# Mutating a minibinder against a bacterial short-chain dehydrogenase

A phenylalanine on a target helix marks this site on a bacterial short-chain dehydrogenase. Nearby runs a target strand whose backbone paired with the first strand of a 70-residue minibinder.

Target sequence: MSGNTILVTGGASGIGLALAERFLKAGNTVINVSSGLAFTPMASAPVYSATKAAIHSFTMSLRYQAQKQNINVIEVAPPAVNTDLGGVGLHTFGEPLDDFADAVFAGFERNQLEIGYRMSERALRLSRDEIDETFQALNDRISGANH

Starting binder: MKFIMVPDMDDDKVNAVAVSIEDGSIVKIEVKLDGSAKVEVKGKNSEELKKLIEEYAEPYLEVLKFVASN

This is the structural model for those sequences.
């Protein structure tokens, strides 16, 4: 509960508005906010990780359905920054929101449909075998850092 | 209507912001698992935009309810 409360404060609502501001010149656009945790979950936040995995899967289907409606469907995965090693969503200190939003729009201009930044960009591109390895390493680090 | 929609899902709520490209109307919603909701609106097209954002947020809320109940 406490980790999830921290994840909610400030970040998600700020990201949505910052992205909307950048996409004002795009056509009709839906920007679904996922996370690197959709691909390499954090075992200490399994429900949050599961919701992000669900959003990733839903976005793929939505994009397919929306093709005939001329709606851009973009997935963005905010970074989990290093300054909050044990907490997801405590990351705004190390990565200014504007830099992330600028990078997302630049990716959109390059025709990317799934856009991350730093760690989350890597998470989006992992192969299946790399996911297993990354998941184990991430959760071992989190478990070890708490000791 | 031309719009930008940014739905987001946390482990206990759905947040979404929608902006009308045509006039800058904005709607922000937060809907929690207990059914409580907060709505913030600005601009003259906000009622139409609110209906649109609620339609796009509904599937997210259904997913959240399923995940949180298991």
């Amino acid at each position: 509960m406490s980790g999830n409360t921290i994840l909610v404060t400030g970040g998600a609502s700020g990201i949505g508005l910052a992205l909307a501001e950048r996409f004002l010149k795009a056509g009709n656009t839906v920007i679904n906010v996922s996370s690197g945790l959709a691909f390499t979950p954090m075992a200490s936040a399994p429900v949050y990780s599961a919701t992000k995995a669900a959003i990733h899967s839903f976005t793929m289907s939505l994009r397919y359905q929306a093709q005939k409606q001329n709606i851009n469907v973009i997935e963005v995965a905010p970074p989990a920054v290093n300054t909050d090693l044990g907490g997801v969503g405590l990351h705004t200190f190390g990565e200014p929101l504007d830099d992330f939003a600028d990078a997302v729009f630049a990716g959109f201009e390059r025709n990317q449909l799934e856009i991350g930044y730093r760690m989350s960009e890597r998470a989006l591109r992992l192969s299946r075998d790399e996911i297993d390895e990354t998941f184990q390493a991430l959760n071992d680090r989190i478990s070890g850092a708490n000791h | 209507m031309k719009f930008i929609m940014v739905p987001d899902m946390d482990d206990d709520k759905v947040n979404a912001v929608a902006v009308s490209i045509e006039d800058g109307s904005i709607v922000k919603i937060e809907v929690k698992l207990d059914g409580s909701a907060k709505v913030e609106v600005k601009g003259k097209n906000s009622e139409e935009l609110k209906k649109l954002i609620e339609e796009y947020a509904e599937p997210y809320l259904e997913v959240l309810k399923f995940v949180a109940s298991n």

All structures and binding outcomes here were predicted by computer, not measured. Each design added one binder mutation to the running best.

## P7I

Binder P7, in the first strand, touched target V30 and N32 and made a backbone hydrogen bond with V33. The predicted consequence of P7I was strengthened binding, and it became the running best.

I7 paired with both target I31 and V33, while binder F3 gained contact with target V30. Proline lacks a backbone NH, so replacing it probably completed the strand pairing.

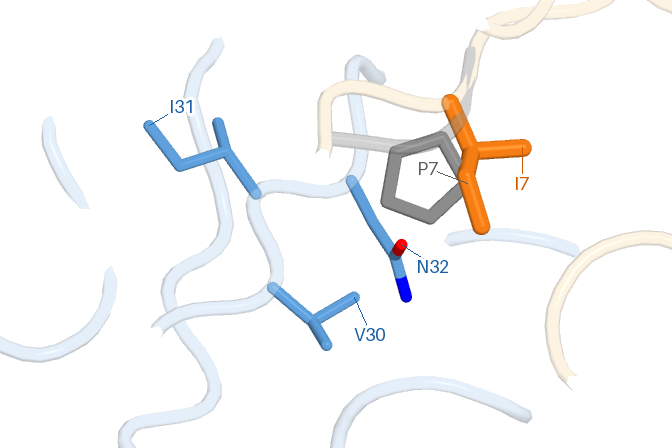
P7I beside target V30, I31 and N32, with the old side chain gray, the new one orange and target residues blue. Only one of the repeated predictions is pictured each time, with dashes for its possible hydrogen bonds; some don't hold up in repeat predictions, and the text doesn't count them.

## V6I

Binder V6 rested against target I31. V6I made predicted binding no different and was left behind.

I6 also reached target G16 and A20. There seemed to be room for an extra methyl group, but little reward.

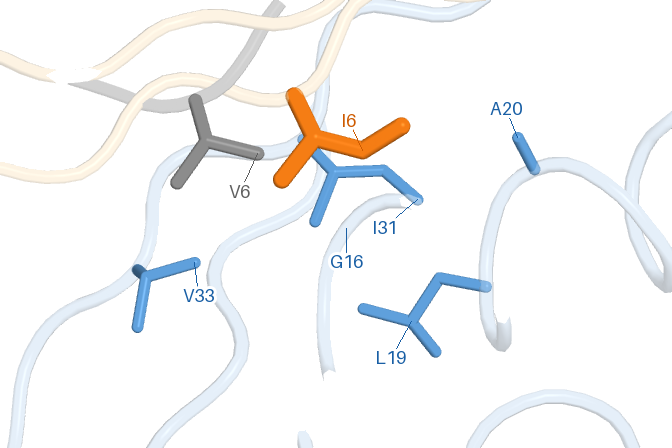
V6I with target G16, L19, A20, I31 and V33.

## M5Y

Binder M5 paired through its backbone with target T29 and I31. Carrying M5Y, the binder was expected to attach far less firmly, so the mutation was dropped.

No reliable bound arrangement emerged. A bulky ring may not fit within this paired stretch, but there were no contacts to check that against.

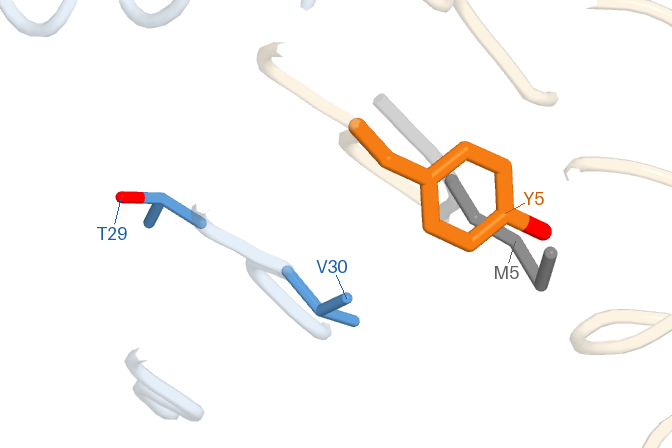
M5Y with target T29 and V30.

## Y60T

Binder Y60, on the helix, hydrogen-bonded to target N32 and lay against I55 and F58. The Y60T change seemed to do nothing to predicted binding and was not kept.

T60 retained target I55 and F58 but lost N32, while binder Y56 gained target Q69 and I71. Either the N32 bond was dispensable or those gains offset its loss.

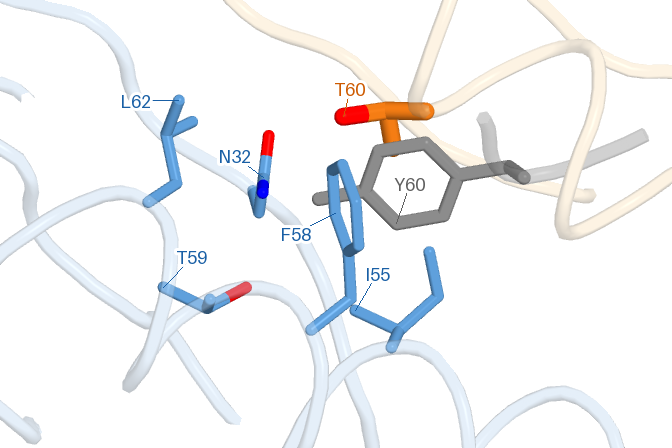
Y60T with target N32, I55, F58 and L62.

## Y60H

Histidine was next tried in place of binder Y60, with its contacts to target N32, I55 and F58. Y60H strengthened modelled binding and joined P7I in the running best.

H60 kept all those contacts, including the hydrogen bond. Binder V63 gained target F58, and binder Y56 gained target Q69 and I71, as it had with threonine. A smaller ring may have let the helix settle while preserving the N32 bond that threonine gave up.

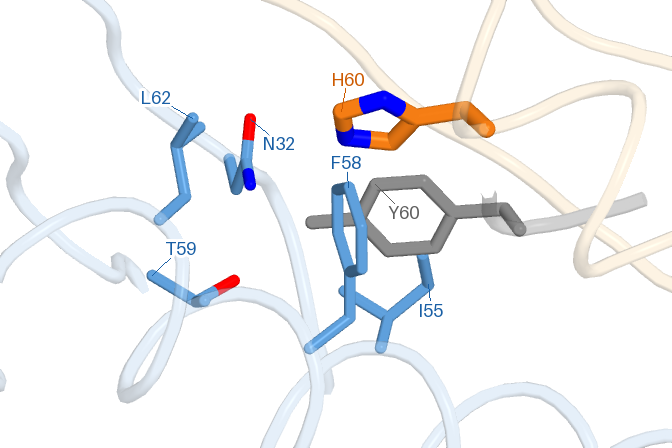
Y60H with target N32, I55, F58 and L62.

## D11M

Binder D11, in a loop, leaned on target V47 and Y48. The predicted consequence of D11M was preserved binding, so aspartate stayed.

M11 touched the same residues, while binder D10 lost target Y48. A greasier side chain apparently offered no net advantage here.

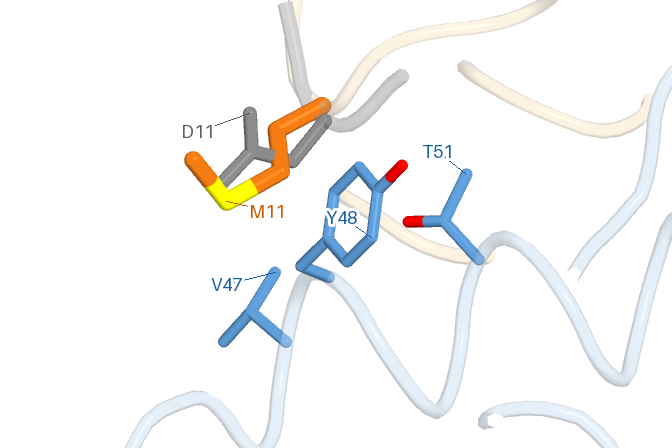
D11M with target V47, Y48 and T51.

## K38E

Binder K38, in the fourth strand, had no lasting contact with the target. K38E made computed binding no different and was set aside.

E38 also stayed out of the interface, probably explaining why charge reversal mattered so little. Elsewhere, binder V67 picked up target A50.

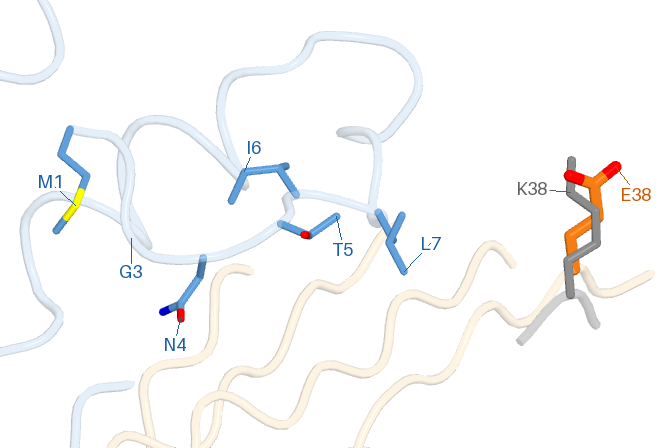
K38E with target M1, G3, N4, T5, I6 and L7.

## Y56P

Binder Y56, on the helix, touched target V30, L62 and I71 and hydrogen-bonded to Q69. With Y56P, the binder was predicted to attach much less firmly, and tyrosine stayed.

P56 made no persistent target contact. Binder M1 and F3 lost target N28 and V30 respectively, although binder V63 gained target A54. Proline may have distorted the helix and disturbed the neighboring strand.

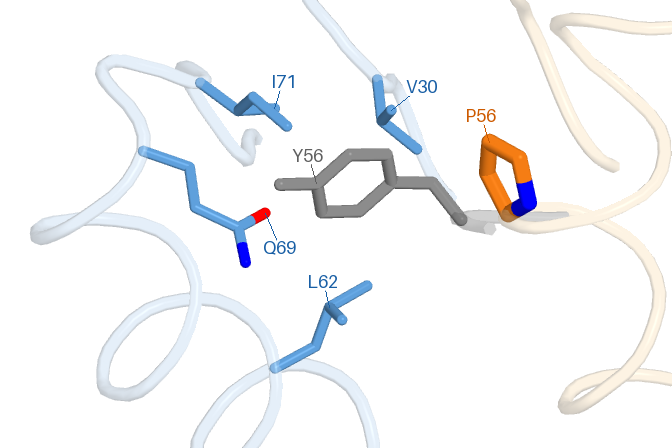
Y56P with target V30, L62, Q69 and I71.

## F3R

Binder F3 lay against target N28 and V30, with hydrogen bonds to N28 and T29 involving the backbone. The F3R change seemed to hurt predicted binding badly and was discarded.

R3 kept the hydrogen bonds but lost the packing. Binder M1 lost target N28 and binder Y56 lost target Q69 and I71, despite gains at binder K2, I4 and V17. A flexible, charged chain was probably a poor cover for the nonpolar target V30.

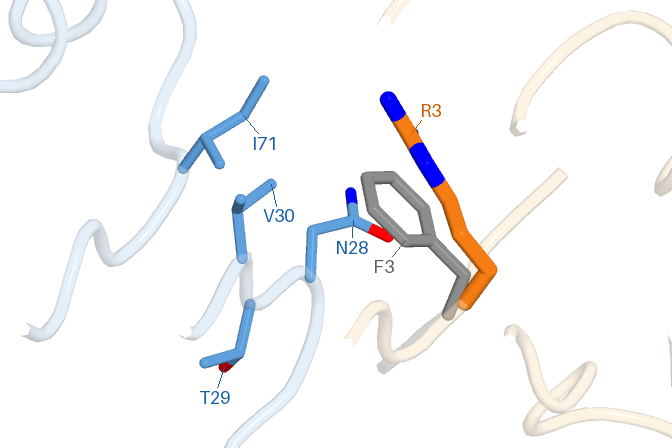
F3R with target N28, T29, V30 and I71.

## Y56H

This design gave histidine to binder position 56, where tyrosine contacted target V30, L62, Q69 and I71. Y56H left modelled binding as it was and was not adopted.

H56 only grazed target V30, while binder V17 gained target G16. Since most of tyrosine's contacts were expendable, the Y56P penalty more likely came from proline's effect on the backbone.

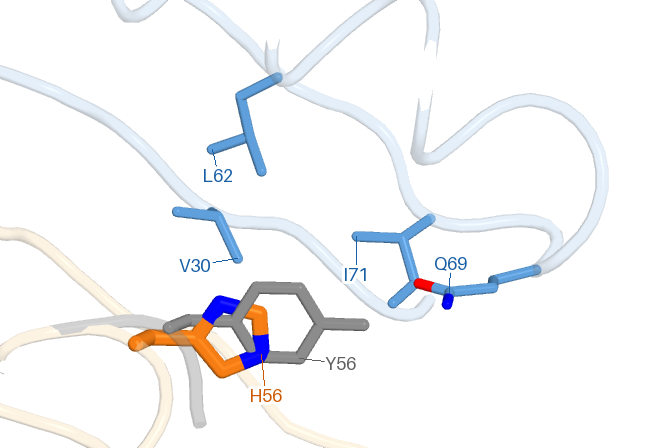
Y56H with target V30, L62, Q69 and I71.

## E55P

Binder E55, also on the helix, just brushed target Q69. The expected consequence of E55P was preserved binding, and the running best stood.

P55 had no regular target partner, and binder M1 lost its bond to target N28. The contacts did not explain why proline was tolerated here but not next door.

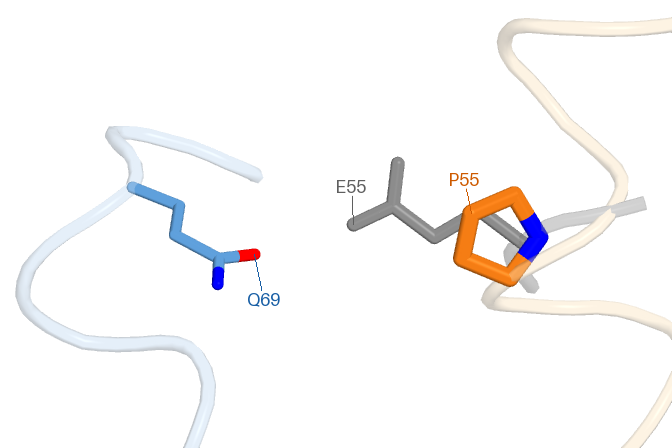
E55P with target Q69.

## I4T

Binder I4 sat against target A20 and F23. I4T made predicted binding no different and went no further.

T4 kept both contacts and hydrogen-bonded to the target F23 backbone. The binder shifted: its V17, V19 and V63 gained contacts, while its M5 and Y56 lost some. These changes may have cancelled out.

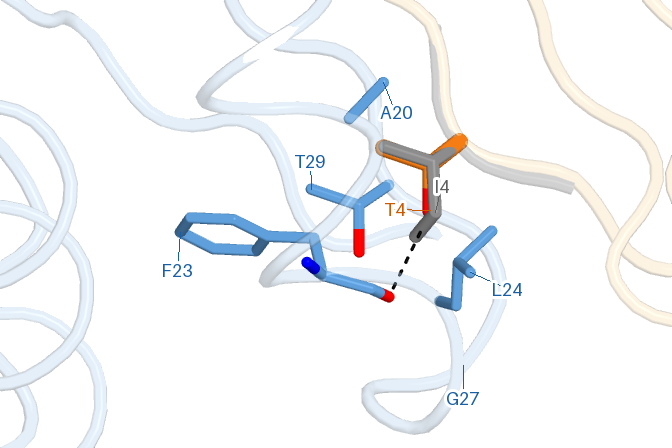
I4T with target A20, F23, L24, G27 and T29.

## F3H

Histidine next replaced binder F3, the ring against target N28 and V30. Carrying F3H, the binder was expected to attach less firmly, so phenylalanine remained.

H3 kept the hydrogen bonds and the packing against target N28, but lost V30. Binder M1 and Y56 lost the same contacts as with arginine. Both replacements suggest a need for a nonpolar group over target V30, with histidine's ring perhaps softening the penalty.

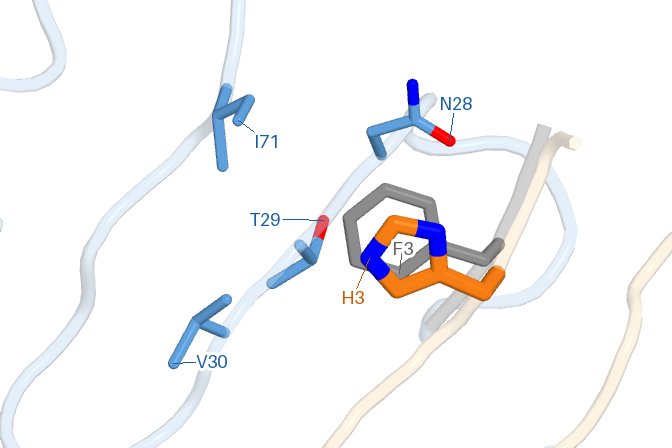
F3H with target N28, T29, V30 and I71.

## D8S

Binder D8 touched target V33 and formed a salt bridge with K52. The D8S change seemed to do nothing to computed binding and was not retained.

S8 lost the bridge but touched target A12 and V33, and binder V67 gained target A50. The charge pair probably contributed little, as is common where water competes.

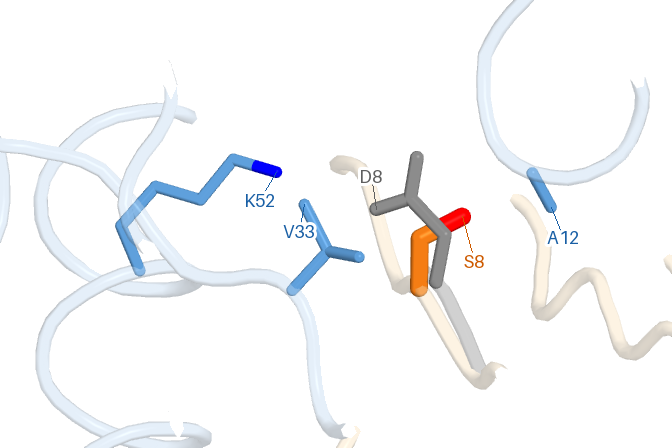
D8S with target A12, V33 and K52.

## D8N

Asparagine offered a neutral counterpart to binder D8, the partner of target V33 and K52. D8N left predicted binding as it was, so aspartate stayed.

N8 still touched target V33 and hydrogen-bonded to K52. As with serine, the negative charge appeared optional.

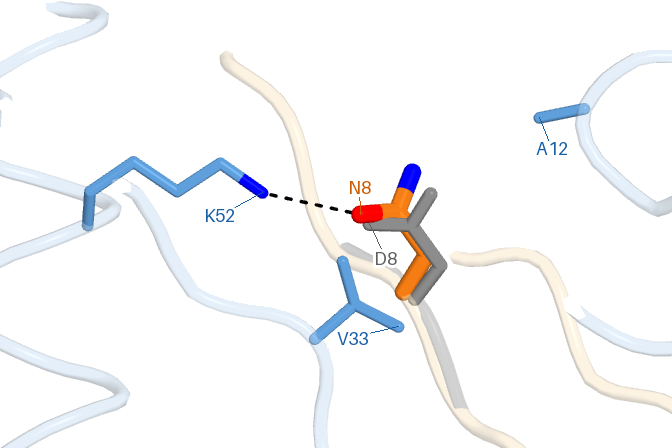
D8N with target A12, V33 and K52.

## P59M

Binder P59, on the helix, rested against target F58. The predicted consequence of P59M was greatly strengthened binding, and it joined P7I and Y60H in the running best.

M59 touched the same ring, while binder Y56 lost target Q69 and I71, so the contacts alone did not explain the gain. Methionine may have fitted the ring better, or removing proline may have steadied the helix.

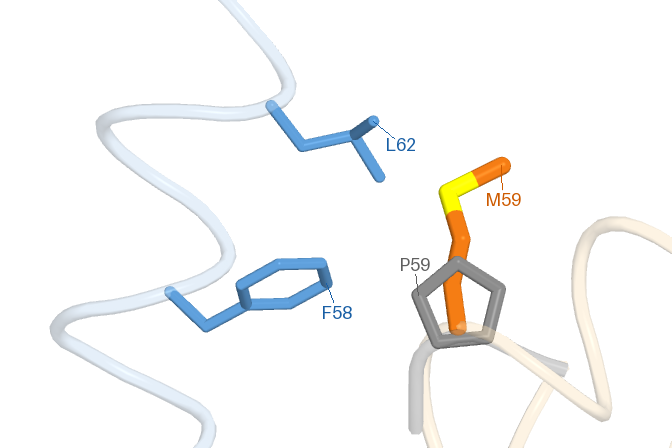
P59M with target F58 and L62.

## M9I

Binder M9 nestled against target T51 and I55, with a backbone hydrogen bond to K52. M9I made modelled binding no different and was passed over.

I9 kept those interactions, suggesting that either hydrophobic shape fitted. Binder M59 lost target F58 without evident cost, hinting that P59M owed more to removing proline than to that contact.

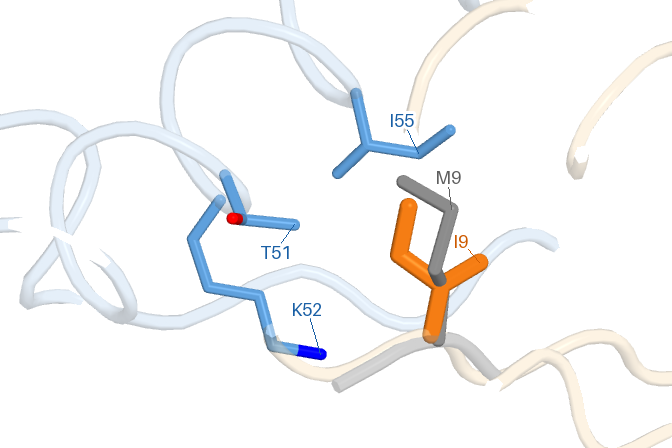
M9I with target T51, K52 and I55.

## K2N

Binder K2, in the N-terminal loop, only skimmed target N28. With K2N, the binder was predicted to attach with equal firmness, and lysine stayed.

N2 touched target G27 instead, probably trading one minor peripheral contact for another.

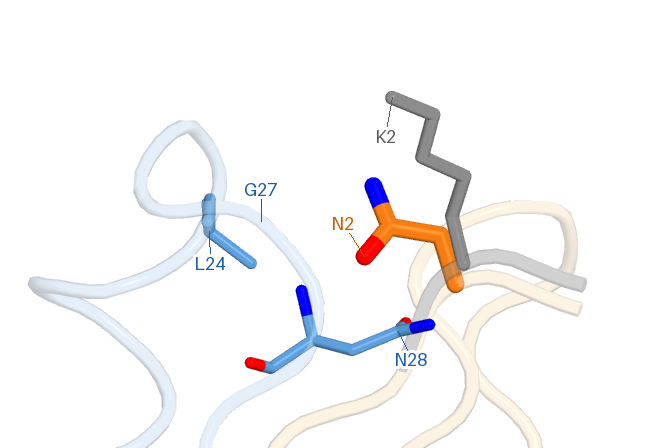
K2N with target L24, G27 and N28.

## The overall best design

The best design carried P7I, Y60H and P59M. It was predicted to bind far more strongly than the starting binder, with a confidently modelled interface.

Final binder: MKFIMVIDMDDDKVNAVAVSIEDGSIVKIEVKLDGSAKVEVKGKNSEELKKLIEEYAEMHLEVLKFVASN

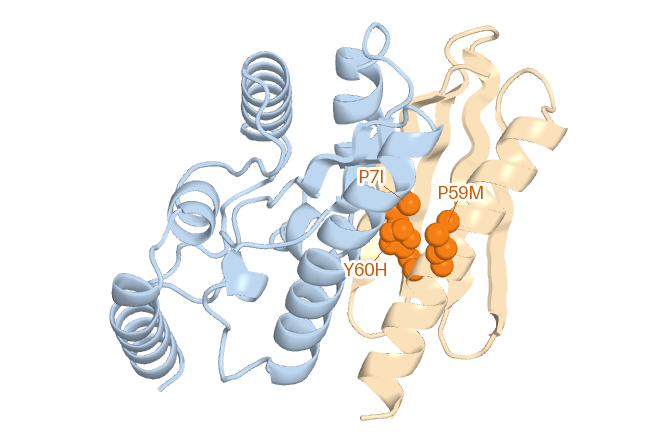
The final complex, with the target pale blue, the binder pale orange and side chains that differ from the start as orange spheres.

## What this target wants

The predictions favored unbroken backbone pairing between binder positions 3 to 7 and target T29, I31 and V33. Within that strand, they favored nonpolar phenylalanine at 3 over target V30, methionine rather than bulky tyrosine at 5, and isoleucine rather than proline at 7. Further along, methionine or isoleucine at binder position 9 suited target T51 and I55.

On the binder helix, which covered target F58, they favored methionine at 59 and histidine at 60, the latter hydrogen-bonding to target N32. Binder positions 2, 4, 6, 8, 11, 38 and 55 tolerated the mutations tried, with no predicted gain.

The choices to avoid, by these predictions, were arginine or histidine at binder position 3, tyrosine at 5, and proline at 7, 56 or 59.